Nanobody variants against an ABM domain-containing protein

Target, an ABM domain-containing protein: MPQEKMPQVSDKELMMSNTLMIQPKYREEFLMELREILPQARRLEACISLEVGEVADQPGMFVLSERWRNGNEYLNEILQLPFYQRYLERSKPFYAVPRAVLVLTSI

Starting nanobody binder, numbered sequentially along its chain: QWQLVESGGGLVQAGGSLRLSCTASGFTVSRVRIGWYRQTAGNEREWVAFISTGGSRYYADSVKGRFTISRDNAKNTVYLQMNSLKPEDTAVYYCAALDLSTLEWSWGQGTPVTVSS

Structure prediction before any mutation:
């Protein structure tokens, strides 16, 4: 049986996918929060790229494709920035299910 | 439900040592990213040291060579050995664990450390 590999984050570049399932009644409110945070996050020197889309024909399902220059920096410092924490706190009630995060290996 | 309990903080003179402990319940410490943050009054928390799920250890520049993080899987406990303490190390030290699949953090209540000159 293949052994399940635990996700690993290091001081190297972080590539991850983040899937958000938003309750339909909060979709517009969530989009307002998302549009507010995206420019702030993208301006950080630590951010290589941050793109988000809504899944075609599935309103309320969003996928973020993220690349950060240093994975430990992202988890230890970037996630702890006040504007990022405010976004996480304000958006959490909008989720239909918990976030699904995949840490990716670049090909 | 995830819980983290810190212990080992206190008052120590500069140049001294302390060992902090963080015991986890509700999850296994080897399956999460876990470590230590510290916070002084009026400032944001800053990370100090942590162990990745794969066992790699990372330290903030301000503590390299003086602090050592370790993990005892049998006791479900993480330790921070703090040597050569400086007044600048005075802070409340928090144990924190991160679930990488959800990016959700769990925090202890903190253990105060005071380093006198």
């Amino acid at each position: 049986m293949p052994q399940e590999k635990m996700p690993q984050v290091s001081d190297k570049e972080l590539m991850m996918s983040n899937t958000l399932m938003i309750q339909p009644k909060y979709r517009e409110e969530f989009l307002m929060e998302l549009r507010e945070i995206l420019p702030q996050a993208r301006r950080l020197e630590a951010c290589i790229s941050l793109e988000v889309g809504e899944v075609a024909d599935q309103p309320g399902m969003f996928v973020l494709s993220e690349r950060w220059r240093n994975g430990n920096e992202y988890l230890n410092e970037i996630l702890q920035l006040p504007f990022y924490q405010r976004y996480l706190e304000r958006s959490k009630p909008f989720y239909a299910v918990p976030r699904a995060v995949l840490v990716l290996t670049s090909i | 439900q995830w819980q983290l309990v810190e212990s080992g903080g206190g008052l120590v003179q500069a140049g001294g040592s302390l060992r902090l402990s963080c015991t986890a319940s509700g999850f296994t410490v080897s399956r999460v990213r876990i470590g230590w943050y510290r916070q002084t009054a009026g400032n944001e928390r800053e990370w100090v040291a942590f162990i990745s799920t794969g066992g790699s250890r990372y330290y903030a520049d301000s503590v390299k060579g003086r602090f050592t993080i370790s993990r005892d899987n049998a006791k479900n406990t993480v330790y921070l050995q703090m040597n050569s303490l400086k007044p600048e190390d005075t802070a409340v030290y928090y144990c924190a664990a991160l679930d990488l699949s959800t990016l959700e953090w769990s925090w202890g209540q903190g253990t105060p450390v005071t380093v006198s000159s």

All structures and binding effects described here, however plausible, are computed rather than measured.

Q: Should I worry that R33T and Y58F together might wreck the nanobody's binding?

A: Yes, binding is predicted to worsen, so the starting design remains the reference, the best design so far. Its R33, in CDR1, hydrogen-bonds to target N72 and rests against L75, while its Y58, in CDR2, touches target D11. The variant cannot be placed reliably on the target, and the effects of the two mutations cannot be separated.

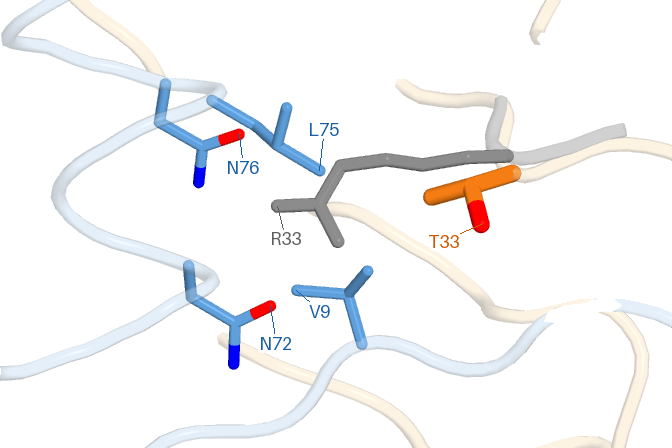
R33T overlaid on the earlier design's pose, with the old side chain gray, the new one orange and target V9, N72, L75 and N76 blue. In every panel, a dashed line is a polar contact in that particular model; the text follows the consensus of the predictions, so the two can differ.

Q: Is binding lower or higher after R33I alone?

A: Lower, by prediction. No dependable pose emerges, but an isoleucine side chain cannot make arginine's hydrogen bond to target N72, which may account for the loss.

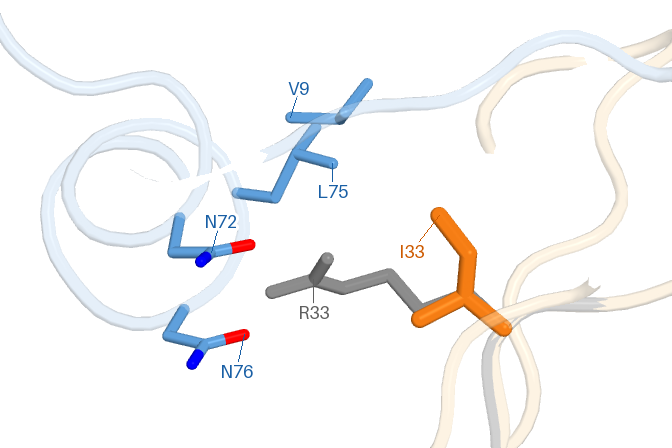
R33I overlaid on the earlier design's pose, near target V9, N72, L75 and N76.

Q: Would the R33L variant be preferred over the reference for engaging the target?

A: No, the reference is predicted to bind better. Leucine might seem a natural partner for target L75, yet the variant's placement is uncertain. Hydrophobic character alone apparently does not replace arginine's reach and polar tip.

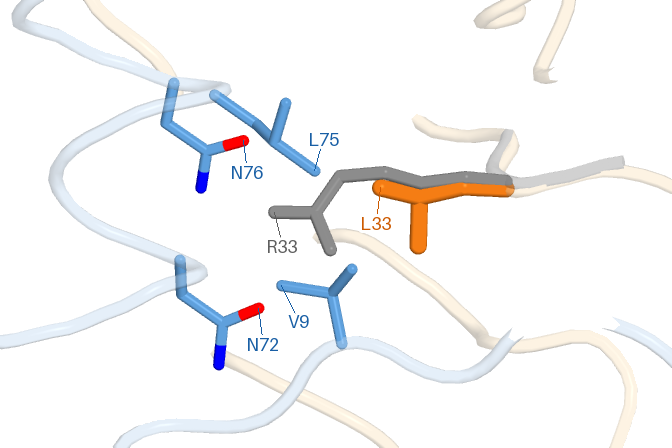
R33L overlaid on the earlier design's pose, beside target V9, N72, L75 and N76.

Q: Is L103Y likely to strengthen binding?

A: No, it is expected to weaken it. Binder L103, in CDR3, lies against target M16, R99 and V101. Tyrosine is larger and ends in a hydroxyl, so it may fit this partly hydrophobic patch less well, though its contacts are unresolved.

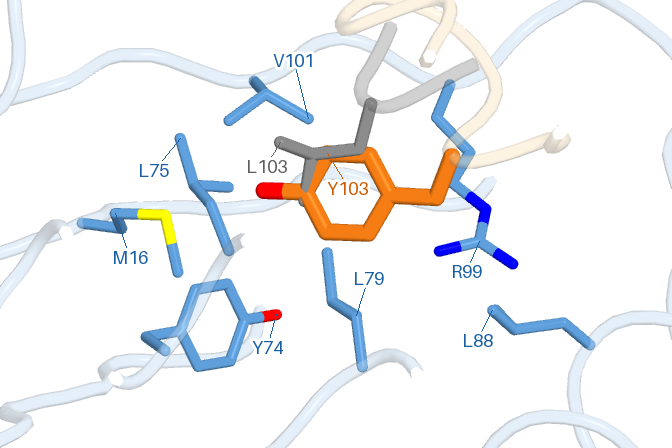
L103Y with target M16, Y74, L75, L79, L88, R99 and V101.

Q: I'm worried that R33Q might damage binding. Should I be?

A: Yes, modelled binding gets worse, and no clear pose is found. Glutamine can form hydrogen bonds but is shorter than arginine and uncharged, which suggests that polarity alone is not enough beside target N72 and L75.

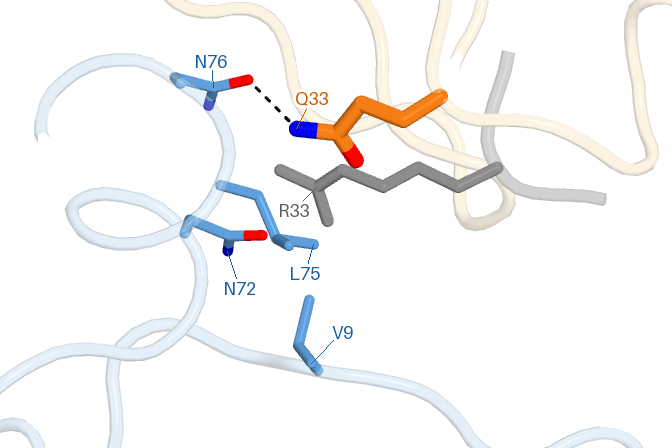
R33Q beside target V9, N72, L75 and N76.

Q: Does F50Y leave binding lower or higher?

A: Predicted binding is lower. Binder F50, in CDR2, sets its ring against the target's helical residues N72 and N76. An added hydroxyl could crowd them or be buried without a partner, but the variant's structure is too uncertain to tell.

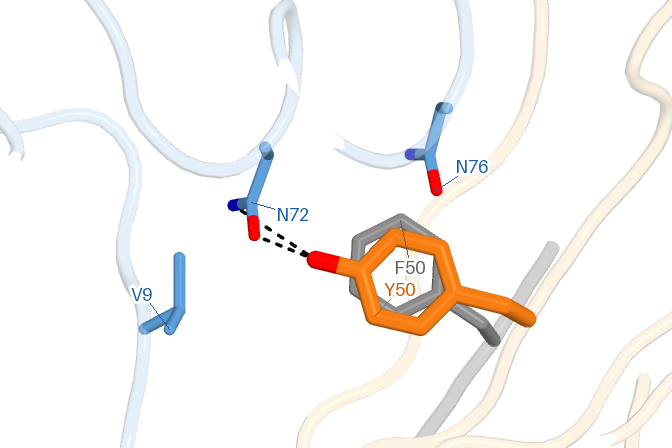
F50Y near target V9, N72 and N76.

Q: Would L98W be a better choice than the reference?

A: No, the reference has the better computed binding. Binder L98, in CDR3, touches target L75. The much bulkier tryptophan may not fit against this helix, although there is no trustworthy pose to confirm that.

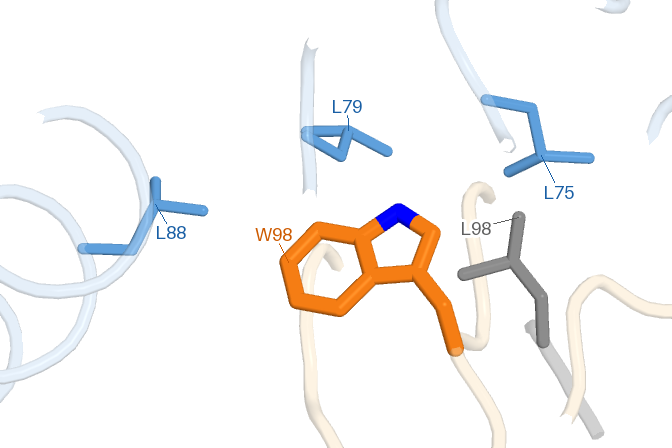
L98W with target L75, L79 and L88.

Q: Are R31K and W105F together likely to strengthen binding?

A: Yes, stronger binding is predicted, and this variant becomes the reference. In CDR3, W105 only grazes target L75, L79 and Q80, whereas the smaller F105 settles against L79. In CDR1, R31 touches target M6, but K31 finds no lasting partner, and binder Y58 also loses its contact with target D11. A better-seated ring at 105 is a plausible explanation, but neither mutation is tested alone.

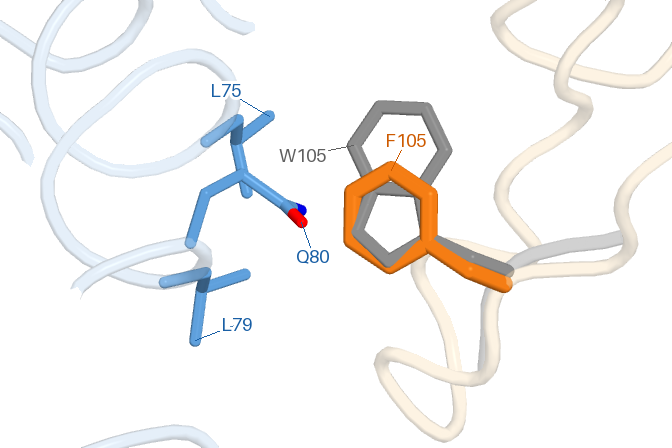
W105F beside target L75, L79 and Q80.

Q: Is there reason to fear that adding S101W will wreck binding?

A: No, it is predicted to enhance it, and the mutation is carried forward. Binder S101, in CDR3, makes a backbone-to-backbone hydrogen bond with V101 in a target strand. Tryptophan keeps that bond and lays its ring against M6 and P7 in the target's N-terminal loop, probably burying nonpolar surface that serine cannot cover. Binder W2 also gains contact with target M6, while binder K31 now touches target K5 and hydrogen-bonds to the backbone of Q3.

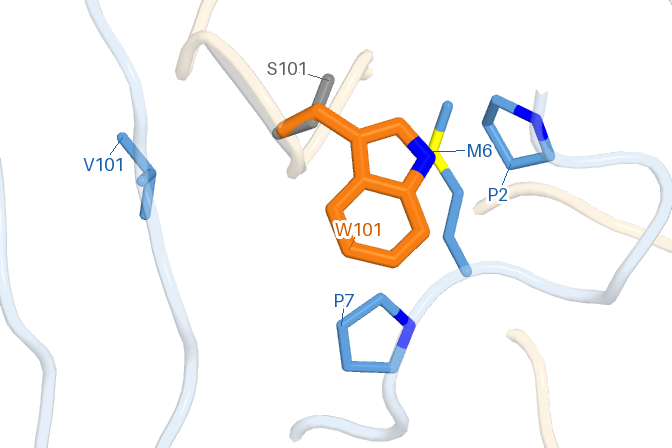
S101W with target P2, M6, P7 and V101.

Q: On this updated reference, is binding lower or higher after L103Y?

A: Lower again, according to the prediction. Binder L103 touches target M16, R99 and V101, and its backbone hydrogen-bonds to R99. Tyrosine still touches R99 but otherwise turns to target Y74, L79 and L88, with a hydrogen bond to Y74. Elsewhere, binder Y58 and F105 pick up target D11 and Q80, but binder L100 loses target V9 and L75, and binder T53 loses its bond to the backbone of target P7. Accommodating the ring seems to cost more than the new contacts return.

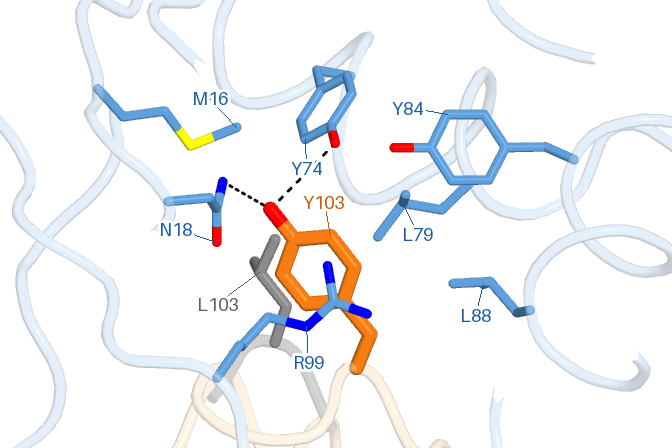
L103Y among target M16, N18, Y74, L79, Y84, L88 and R99.

Q: Would the G54E variant be preferred over the reference?

A: Yes, it is predicted to bind better and becomes the new reference. Binder G54, in CDR2, hardly reaches target Q8. Glutamate rests against Q8 and hydrogen-bonds to it through its own backbone, and neighbouring T53 gains a bond to Q8 too. No salt bridge appears at 54, so the benefit may come from a closer fit to the loop more than from charge. It comes despite binder L100 losing target V9 and binder L103 losing target R99.

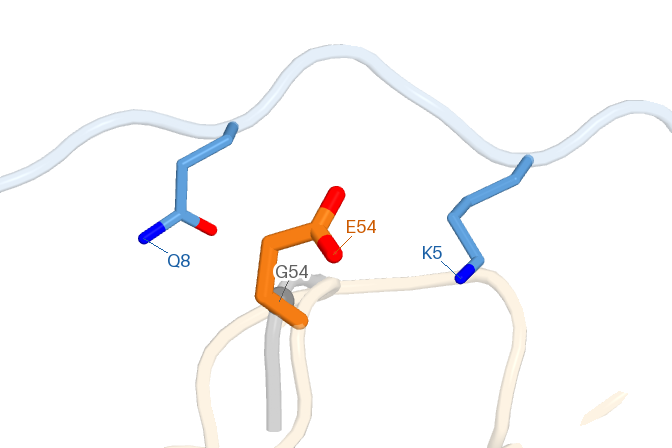
G54E near target K5 and Q8.

Q: Should I be concerned about combining R33L with R57T?

A: Yes, binding is predicted to be far worse, with no reliable pose. In the reference, R33 hydrogen-bonds to both target N72 and N76 and touches L75, while binder R57, in CDR2, has no consistent target contact. Losing arginine 33 is the likelier cause, since R33L alone is unfavorable in the starting design, but R57T may contribute.

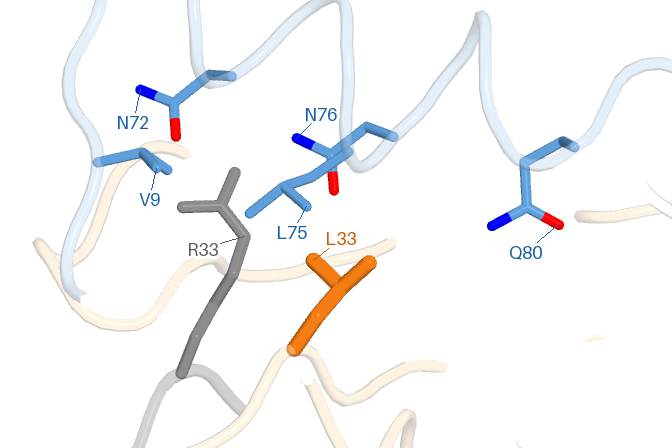
R33L with target V9, N72, L75, N76 and Q80.

Q: Is binding lower or higher after K31Y together with L98A?

A: Neither. Predicted binding is essentially the same, and the reference stays. Like K31, binder Y31 touches target Q3 and K5 and shares a backbone hydrogen bond with M6, and it adds contact with E4. Binder A98 gives up leucine's contact with target L75 and only brushes M6. Other contacts shift both ways: binder L103 gains target M16 and Y74, for example, while binder L100 loses target V103. The mutations may each be harmless, or they may offset each other.

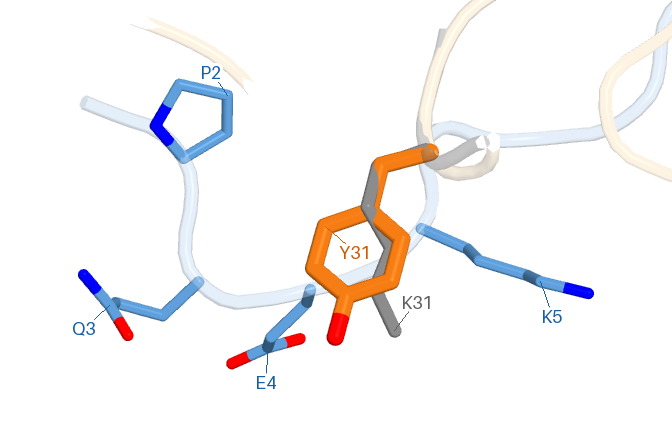
K31Y beside target P2, Q3, E4 and K5.

Q: Would R33K be favored over the reference for engaging the target?

A: No, the reference is expected to bind better. Lysine keeps the positive charge, the contact with target L75 and the hydrogen bond to N76, but loses the bond to N72. Among other shifts, binder T53 trades its bond to the backbone of target P7 for one to K5. Arginine's broad guanidinium group probably spans the two asparagines in a way that lysine's single amine does not.

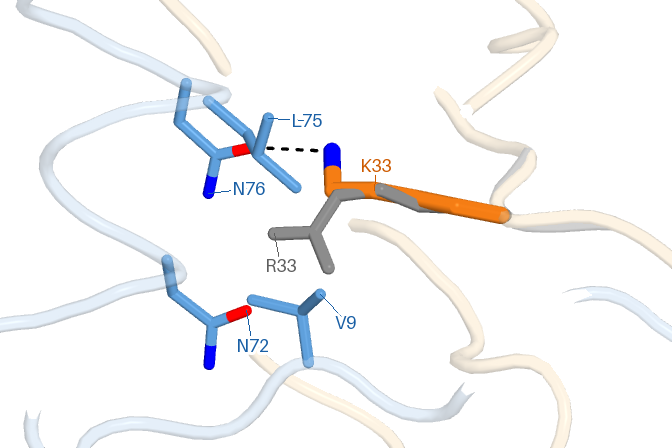
R33K near target V9, N72, L75 and N76.

Q: Is L100K likely to tighten binding?

A: No, it is predicted to weaken it greatly. Binder L100, in CDR3, nestles among target M6, P7, L75 and V103, a nonpolar cluster where loop, helix and strand meet. Lysine retains only M6, presumably because burying a charge there is costly. The hold on the N-terminal loop also loosens, as binder W2, T28 and K31 lose contacts with target M6, Q3 and K5, respectively.

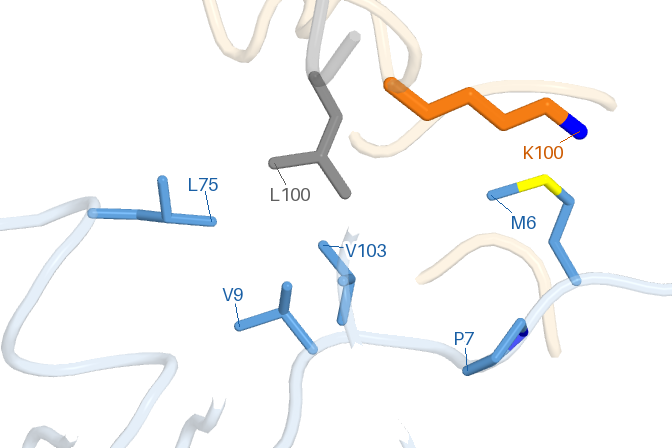
L100K with target M6, P7, V9, L75 and V103.

Q: Should I worry that R33K plus S52F might spoil binding?

A: Yes, computed binding is far worse, and the variant has no well-defined placement. Binder R33 bonds to target N72 and N76, while S52, in CDR2, only skims target Q8. The drop exceeds that of R33K alone, suggesting that phenylalanine adds a penalty, perhaps by crowding the target loop.

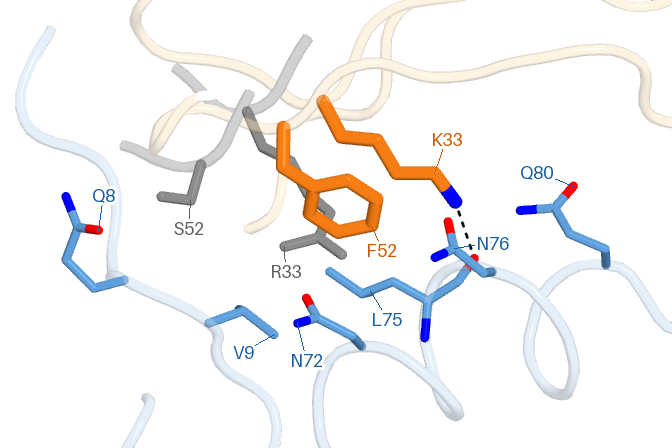
R33K and S52F with target Q8, V9, N72, L75, N76 and Q80.

The best design overall carries R31K, G54E, S101W and W105F: QWQLVESGGGLVQAGGSLRLSCTASGFTVSKVRIGWYRQTAGNEREWVAFISTEGSRYYADSVKGRFTISRDNAKNTVYLQMNSLKPEDTAVYYCAALDLWTLEFSWGQGTPVTVSS

It is predicted to bind far better than the starting design, with moderate confidence in the modelled interface.

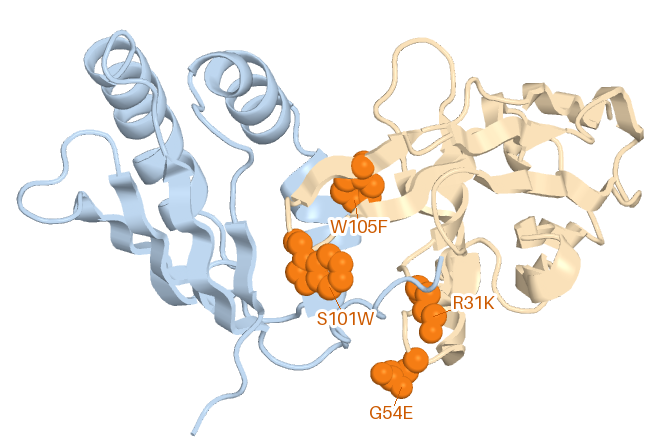
The whole final complex, with the target pale blue, the binder pale orange and the side chains that differ from the start as orange spheres.

On the target's helical surface, the predictions favor arginine at binder position 33, bonding to target N72 and N76, and phenylalanine over tyrosine at 50. Phenylalanine at 105 meets target L79, though its support comes only in combination with K31. Binder framework residues Y37, W47 and W107 also contact this surface, and binder E104 forms a salt bridge with target K92, but these positions are not varied.

Along the target's N-terminal loop, the predictions favor leucine at binder position 100 in the nonpolar cluster, tryptophan at 101 over target M6 and P7, and glutamate at 54, which joins T53 in holding target Q8. They argue against replacing binder R33, even with lysine, against putting lysine's charge at 100, and against adding aromatic bulk at 98, at 103 and probably at 52.